# Mutating a helical minibinder against the repressor NsrR

A phenylalanine, flanked by methionine, leucine and valine side chains, sat in the middle of the site on NsrR, an HTH-type transcriptional repressor from Planctomycetota. Against it lay a 75-residue minibinder with two helices. All structures and binding effects here were calculated, and only experiments could confirm them.

Target sequence: MLSQTVEYALRAVVYLAQHAPEPQKTSEIAAVTKVPPAYLSKVLQGLRTEDIVHLQRGVGGGVSLAKLPAELTILDVVNAVDPIQRITTCPLDLAAHGVRLCALHRRMDDAIKEMENAFRSTTLAELLQDPNPSVPLCGAED

Starting binder: QKSKKEKIEEMARDVKKAARNLKEIYKEFVEEAIKNGEDSEEVKKEIKEFKKYMRKYLQQMQRLFLILLKIFFSN

Predicted structure:
Amino acid sequence: MLSQTVEYALRAVVYLAQHAPEPQKTSEIAAVTKVPPAYLSKVLQGLRTEDIVHLQRGVGGGVSLAKLPAELTILDVVNAVDPIQRITTCPLDLAAHGVRLCALHRRMDDAIKEMENAFRSTTLAELLQDPNPSVPLCGAED
Amino acid sequence: QKSKKEKIEEMARDVKKAARNLKEIYKEFVEEAIKNGEDSEEVKKEIKEFKKYMRKYLQQMQRLFLILLKIFFSN
């Protein structure tokens, strides 16, 4: 499933990581990342709910990362704004299939977990490493 | 410590390998279901639901990888 929300969330988080730990105004985040302001509100609420960002209203308020970039994974961001849908129950009723079909279902779940681990094991800090940081990000000029 | 390029290449290999493995498991699942469940409508329905789920899930993973390339490697 294409998720523009995920792309917008990653743009926002990258911007915040580059300015961590200083709070950034929502208007500045929207302007730099080219995320529509209304959409950015939705993104930031999802990130706040999962304790990825702090949102402070009022005087000197803004948005900041609640986790270090080295502790924040790609999967953390995705699941905060557009959770990957997984089958949590066996689609085949155990009464309808034999032991081998149950084993194949378990192998399928293991393969899904393996694929997710590629994104769970990748931190924002790892992807922000740049030996030549003159143009660090696609589509979000600093 | 791995560079950004090495990390992305590793992710690409891991995703491709897992996607291939998942497709192979699905083929085995279909073959086994047909051999043991014959042509029951319940089994056919479950095979169709697995196919739909697998396609949606693989598309999500491919799209996520493309988004990462766009954000971290294309400009």

That phenylalanine, the target's Phe119, initially met binder residues Met11 and Val15 from the first helix and Met61, Leu64 and Leu68 from the second. Farther out, the binder formed salt bridges with the target's Glu7, Arg100 and Arg107. Each mutant was built from and compared with the reference, the best design up to that point.

## 1. Ala18→Leu/Glu28→Ala/Glu46→Thr

Ala18→Leu/Glu28→Ala/Glu46→Thr appeared to leave predicted affinity lower. Binder Leu18 found only the target's Met115, which alanine had already touched. Ala28 stayed against the target's Leu104 but could not keep the salt bridge to Arg107, and Thr46 fell short of the target's Pro91 and Leu92. These losses plausibly outweighed any benefit of the larger leucine, and the starting design remained the reference.

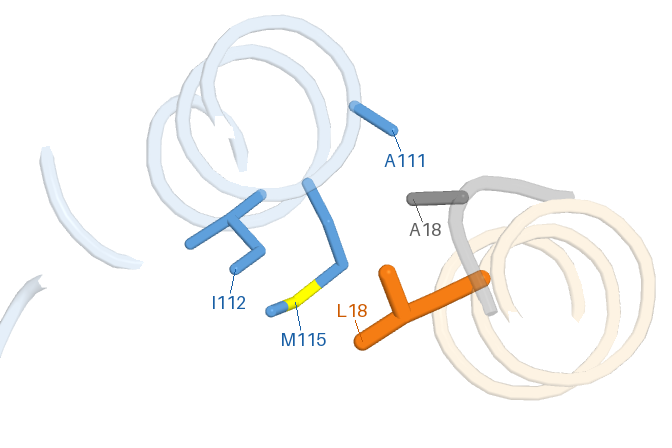
Ala18→Leu near the target's Ala111, Ile112 and Met115, with the old side chain gray, the new one orange and target residues blue. These views use one predicted model apiece and draw its polar contacts as dashes; the text follows the consensus of the predictions, so the two can differ.

## 2. Val15→Leu

The binder with Val15→Leu was a stronger predicted hit than the reference. On the first helix, valine had touched only the target's Phe119, whereas leucine also reached Met115 and Ala118. One extra carbon probably let it cover more of this nonpolar patch. Binder Lys7 also gained a salt bridge to the target's Glu126. This mutant became the reference.

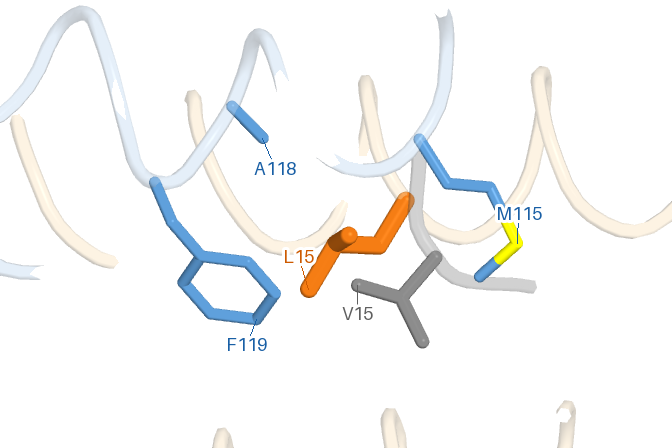
Val15→Leu beside the target's Met115, Ala118 and Phe119.

## 3. Glu49→Gln/Leu64→Ile

Glu49→Gln/Leu64→Ile left the binder's modelled hold tighter. Binder position 49 had no stable target contact in either form, and Ile64 lay against the target's Val78 and Phe119 just as leucine had. Isoleucine's branching may have fitted better, or removing a charge may have helped, but the contacts did not explain the gain. Both mutations were carried forward.

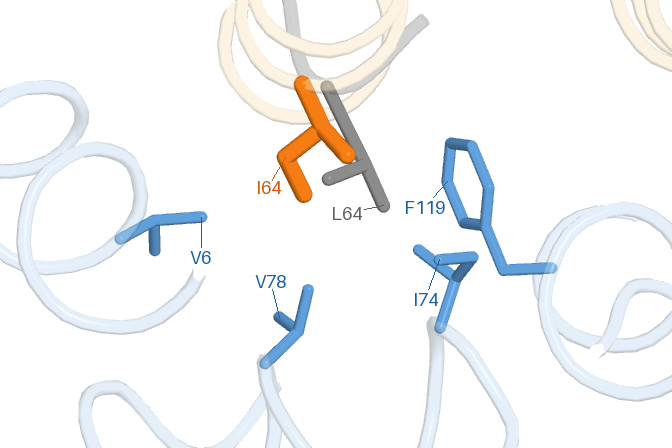
Leu64→Ile among the target's Val6, Ile74, Val78 and Phe119.

## 4. Glu28→Asp/Ile64→Gly

With Glu28→Asp/Ile64→Gly, predicted recognition deteriorated sharply, and the binder could not be placed reliably. Glycine removed the side chain that had covered the target's Val78 and Phe119, and it also tends to destabilize helices. Aspartate shortened the binder's reach toward the target's Arg107. Either could have contributed, and the pair was discarded.

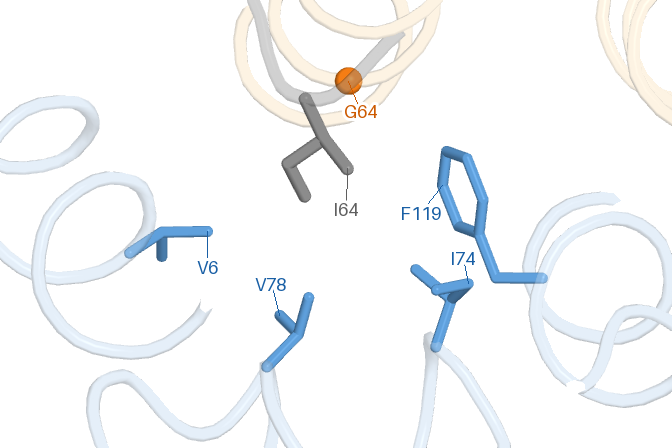
Ile64→Gly, laid onto the earlier design's pose, with the target's Val6, Ile74, Val78 and Phe119.

## 5. Glu32→Asp/Ile64→Leu/Ile71→Glu

Glu32→Asp/Ile64→Leu/Ile71→Glu seemed to leave computed affinity far lower, again without a trustworthy bound structure. Leucine had served at binder position 64 before, so it was an unlikely main cause. Binder Ile71 had rested on the target's Glu7 and Leu10, where a glutamate would face both a like charge and a nonpolar side chain. That was the likeliest problem, although shortening binder Glu32 also threatened its salt bridge to the target's Arg100. The reference stood.

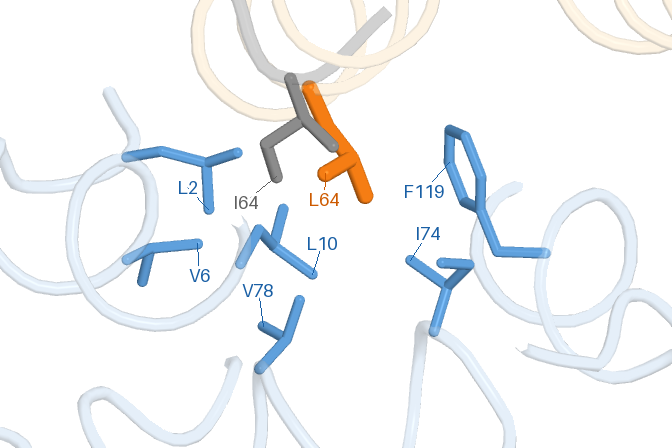
Ile64→Leu with the target's Val6, Leu10, Ile74, Val78 and Phe119.

## 6. Leu15→Trp/Tyr53→Ile/Tyr57→Leu

The binder carrying Leu15→Trp/Tyr53→Ile/Tyr57→Leu was a much weaker predicted hit. Despite its size, Trp15 kept only the target's Met115, losing Ala118 and Phe119. The binder's tyrosines had spread over the target's Ile84, Ile87, Met108, Ile112 and Met115, and had donated hydrogen bonds to the backbone of Gln85 and Ile112. Their replacements lacked hydroxyls and touched only Gln85 and Ile112. With packing reduced in both regions, no single mutation could be blamed, and none was kept.

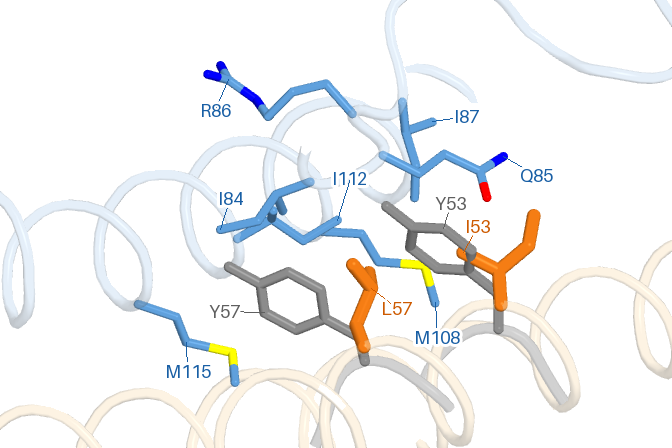
Tyr53→Ile and Tyr57→Leu near the target's Ile84, Gln85, Ile87, Met108, Ile112 and Met115.

## 7. Gln1→His/Lys44→Glu

Gln1→His/Lys44→Glu left the modelled hold about as it was. Neither the binder's first residue nor position 44, on its second helix, engaged the target consistently before or after, which probably explained why even a charge reversal mattered little. The reference was retained.

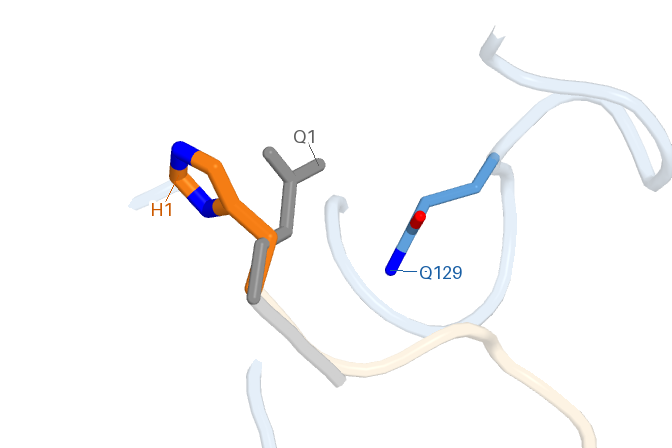
Gln1→His near the target's Gln129.

## 8. Phe65→Leu/Phe72→Asn

Once Phe65→Leu/Phe72→Asn was made, predicted recognition worsened. Binder Leu65 settled against the target's Phe119, which the old ring had only grazed. However, binder Phe72 had occupied a hydrophobic cluster formed by the target's Val14, Leu124, Leu127 and Leu128, and the small, polar asparagine held none of these contacts. Vacating that cluster was the likely cost, and both mutations were dropped.

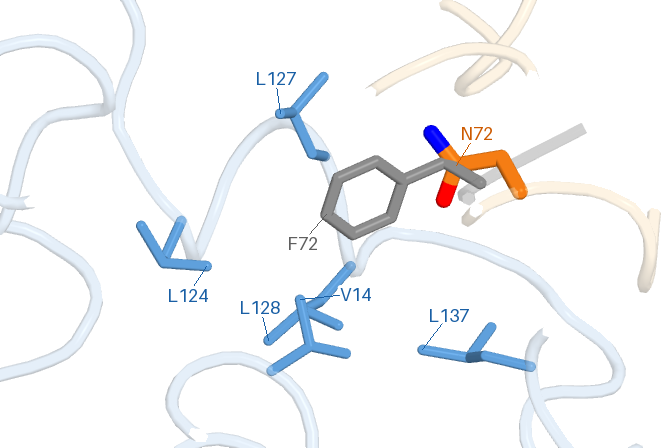
Phe72→Asn beside the target's Val14, Leu124, Leu127 and Leu128.

## 9. Tyr53→Phe

Tyr53→Phe appeared to leave predicted affinity roughly where it was. Without the hydroxyl, the binder lost its hydrogen bond to the backbone of the target's Gln85, along with a contact to Ile112, but the ring still lay on Ile87 and Met108. The hydroxyl therefore seemed dispensable in this background. Tyrosine stayed in the reference.

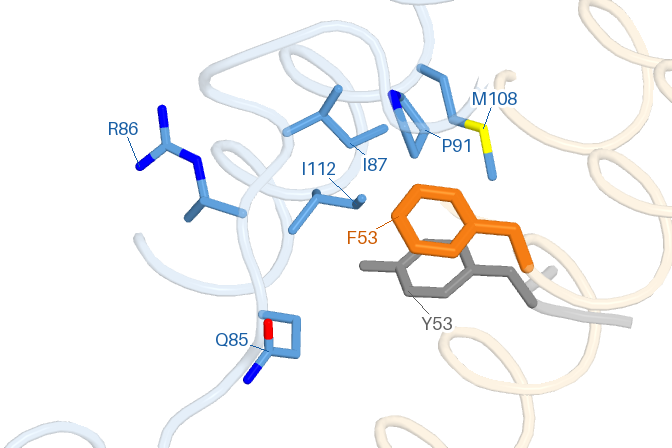
Tyr53→Phe near the target's Gln85, Ile87, Met108 and Ile112.

## 10. Lys7→Tyr/Phe50→Asn

The binder with Lys7→Tyr/Phe50→Asn was computed to be a stronger hit. Binder Tyr7 lay against the target's Glu126 and hydrogen-bonded to it, replacing lysine's salt bridge there and its hydrogen bond to the Ser121 backbone. Binder Asn50 gave up phenylalanine's packing on the target's Met108 for a hydrogen bond to His105, suggesting that this spot could suit a polar group. Nearby, binder Tyr57 took over from Tyr53 in bonding to the target's Gln85 backbone. The credit could not be divided, and both mutations entered the reference.

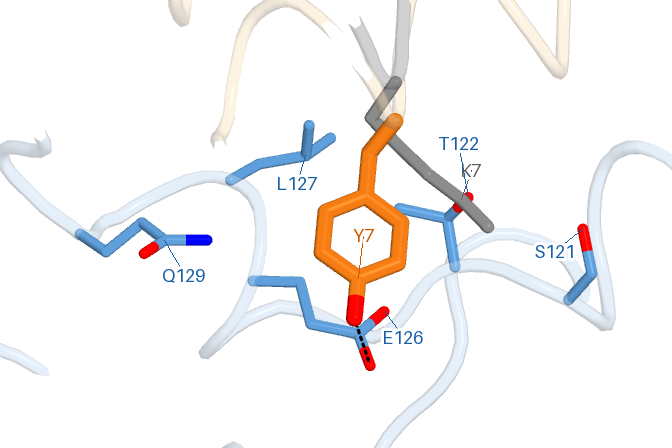
Lys7→Tyr beside the target's Ser121, Thr122 and Glu126.

## 11. Lys2→Leu/Ala18→Val

Lys2→Leu/Ala18→Val left the predicted hold essentially unchanged. Binder position 2 bonded to the target's Gln129 through its backbone, which leucine could do as well as lysine. Val18 added the target's Met115 to alanine's contact with Glu114, but binder Leu15 lost Met115, and binder Met11 and Asp14 lost the target's Ala118. Packing seemed to have been redistributed with little net gain, and the mutant was not adopted.

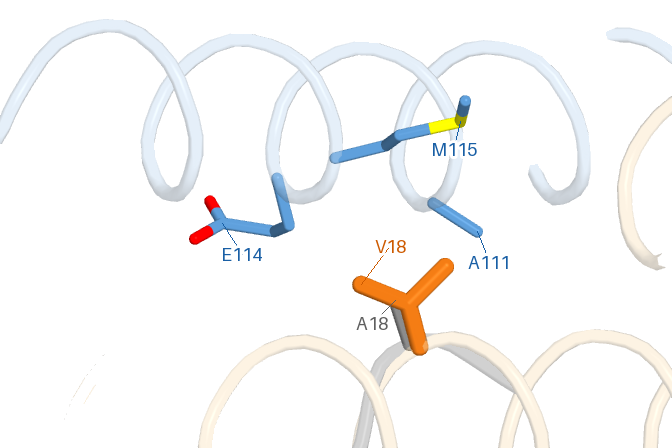
Ala18→Val near the target's Ala111, Glu114 and Met115.

## 12. Glu38→Leu

When Glu38→Leu was introduced, modelled recognition deteriorated. In the loop between the binder's helices, glutamate had made no lasting target contact, while leucine reached the target's His97. Yet the hydrogen bonds from binder Glu46 to His97 and from binder Asn50 to the target's His105 disappeared. The new packing may have come at the expense of those bonds, or the lost negative charge may have mattered near the target's Arg100. Glutamate was kept.

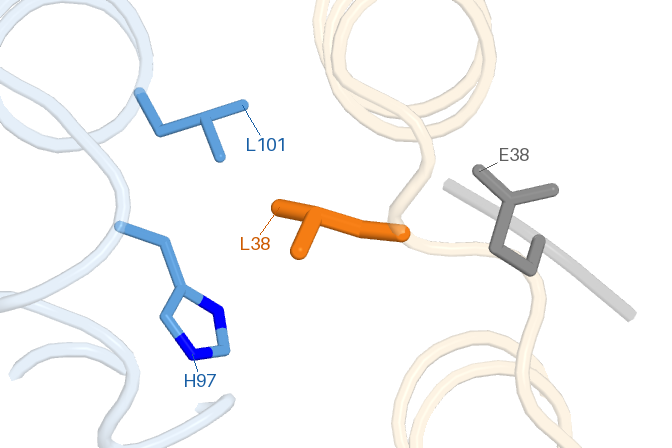
Glu38→Leu with the target's His97 and Leu101, the old binder laid onto the new pose.

## 13. Ala18→Val/Gly37→Lys/Val43→Ala

Ala18→Val/Gly37→Lys/Val43→Ala seemed to raise predicted affinity. Binder Val18 again touched the target's Glu114 and Met115, with the same neighboring losses as in mutant 11, while binder positions 37 and 43 made no regular target contact in either form. Since valine had brought no clear gain alongside Lys2→Leu, the changes in and near the loop may have helped indirectly, though the contacts offered no explanation. All three mutations were carried forward.

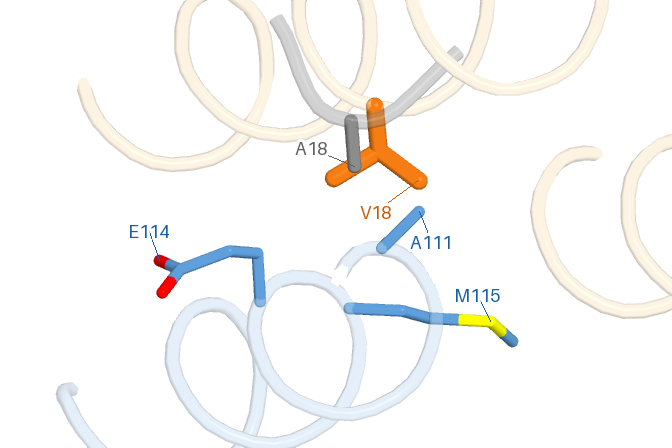
Ala18→Val with the target's Ala111, Glu114 and Met115.

## 14. Glu32→Gln/Lys56→Arg

The binder with Glu32→Gln/Lys56→Arg was a comparable predicted hit to the reference. By this stage binder Glu32 only brushed the target's Arg100, so neutralizing it sacrificed no salt bridge, and glutamine rested against that arginine. Binder Arg56 lost lysine's marginal contact with the target's Gln85. Both positions appeared peripheral, and the reference did not change.

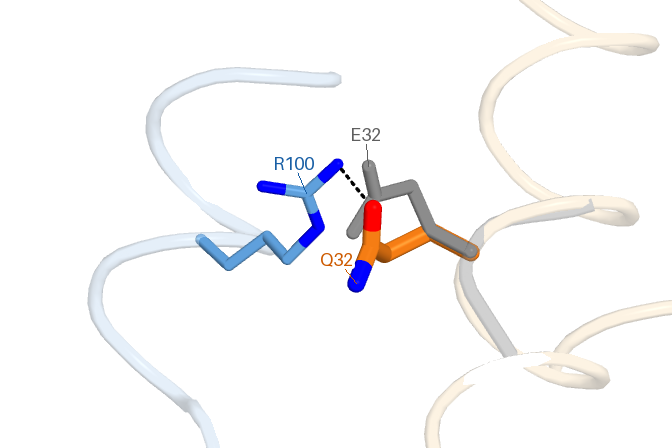
Glu32→Gln beside the target's Arg100.

## 15. Val18→Lys/Tyr53→Phe

Val18→Lys/Tyr53→Phe left the computed hold far looser, and the binder shifted on the target. Binder Lys18 still touched the target's Glu114 and Met115 and added a hydrogen bond to the Glu114 backbone. Binder position 53 moved from the target's Pro91 to Ile87, and binder Tyr57 lost the target's Gln85. Because Tyr53→Phe alone had been neutral, suspicion fell on placing a long, charged side chain against Met115, although that earlier test had used a different background. Neither mutation was kept.

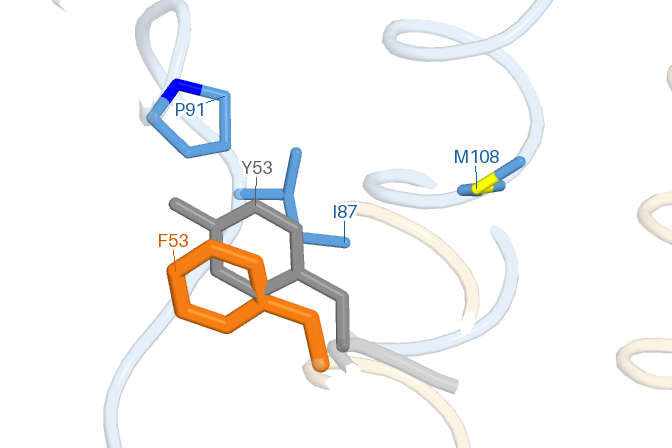
Tyr53→Phe near the target's Ile87, Pro91 and Met108.

## 16. Ile71→Trp

With Ile71→Trp, predicted recognition deteriorated greatly. Isoleucine had fitted against the target's Glu7 and Leu10. Tryptophan instead lay on Val14 and Leu127, part of the cluster already served by binder Phe72. Distant contacts went too, including binder Lys4 with the target's Pro131 and binder Glu46 with the target's His97. The ring was probably too bulky for the original space, and the mutant was rejected.

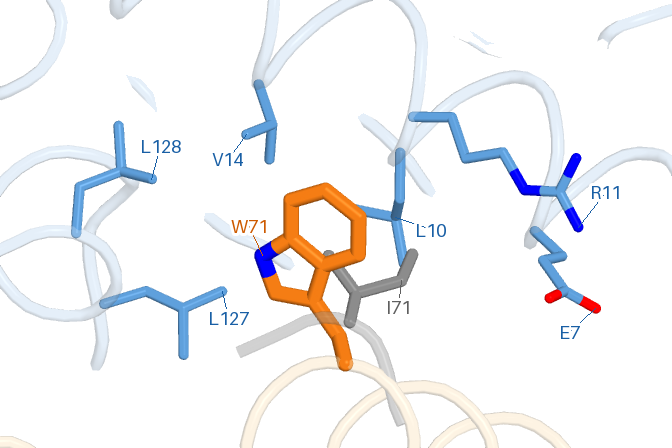
Ile71→Trp among the target's Glu7, Leu10, Val14 and Leu127.

## What the predictions favored on NsrR

The best design was mutant 13, which was predicted to bind far better than the start and had a confidently modelled interface. It carried Lys7→Tyr/Val15→Leu/Ala18→Val/Gly37→Lys/Val43→Ala/Glu49→Gln/Phe50→Asn/Leu64→Ile.

Final binder: QKSKKEYIEEMARDLKKVARNLKEIYKEFVEEAIKNKEDSEEAKKEIKQNKKYMRKYLQQMQRIFLILLKIFFSN

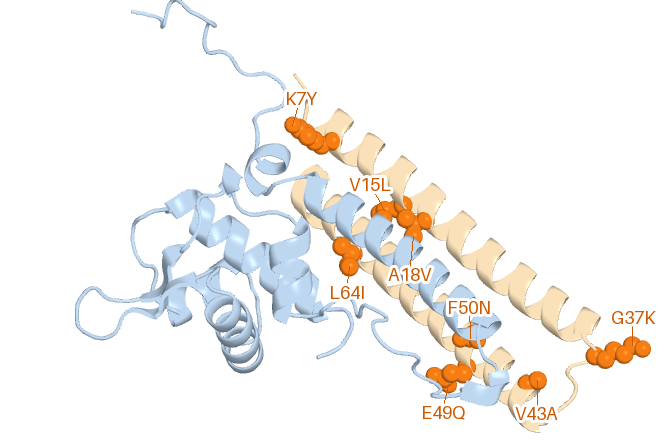
The final complex, with the target pale blue, the binder pale orange and side chains that differ from the start as orange spheres.

The predictions favored well-fitted nonpolar side chains at the center. Around the target's Phe119, these were binder Met11, leucine at 15 and isoleucine at 64, with a small nonpolar residue at 18 beside the target's Met115. Binder Ile71 suited the target's Leu10, and Phe72 suited the cluster of Val14, Leu124, Leu127 and Leu128.

At the edges, the favored designs offered polar partners. Binder Tyr7 paired with the target's Glu126, Asn50 with its His105, Glu46 with its His97 and Tyr57 with its Gln85 backbone, while an aromatic ring occupied binder position 53. Binder Glu28 and Glu38 finished in salt bridges with the target's Arg107 and Arg100, respectively. Most of these preferences were inferred from combined mutations.

The clearest changes to avoid were tryptophan at binder position 71 and leucine at 38, each tested alone. Combined mutants also argued against glycine at 64, a charge at 18 or 71, tryptophan at 15, a small polar residue at 72, and replacing both Tyr53 and Tyr57 with aliphatic side chains.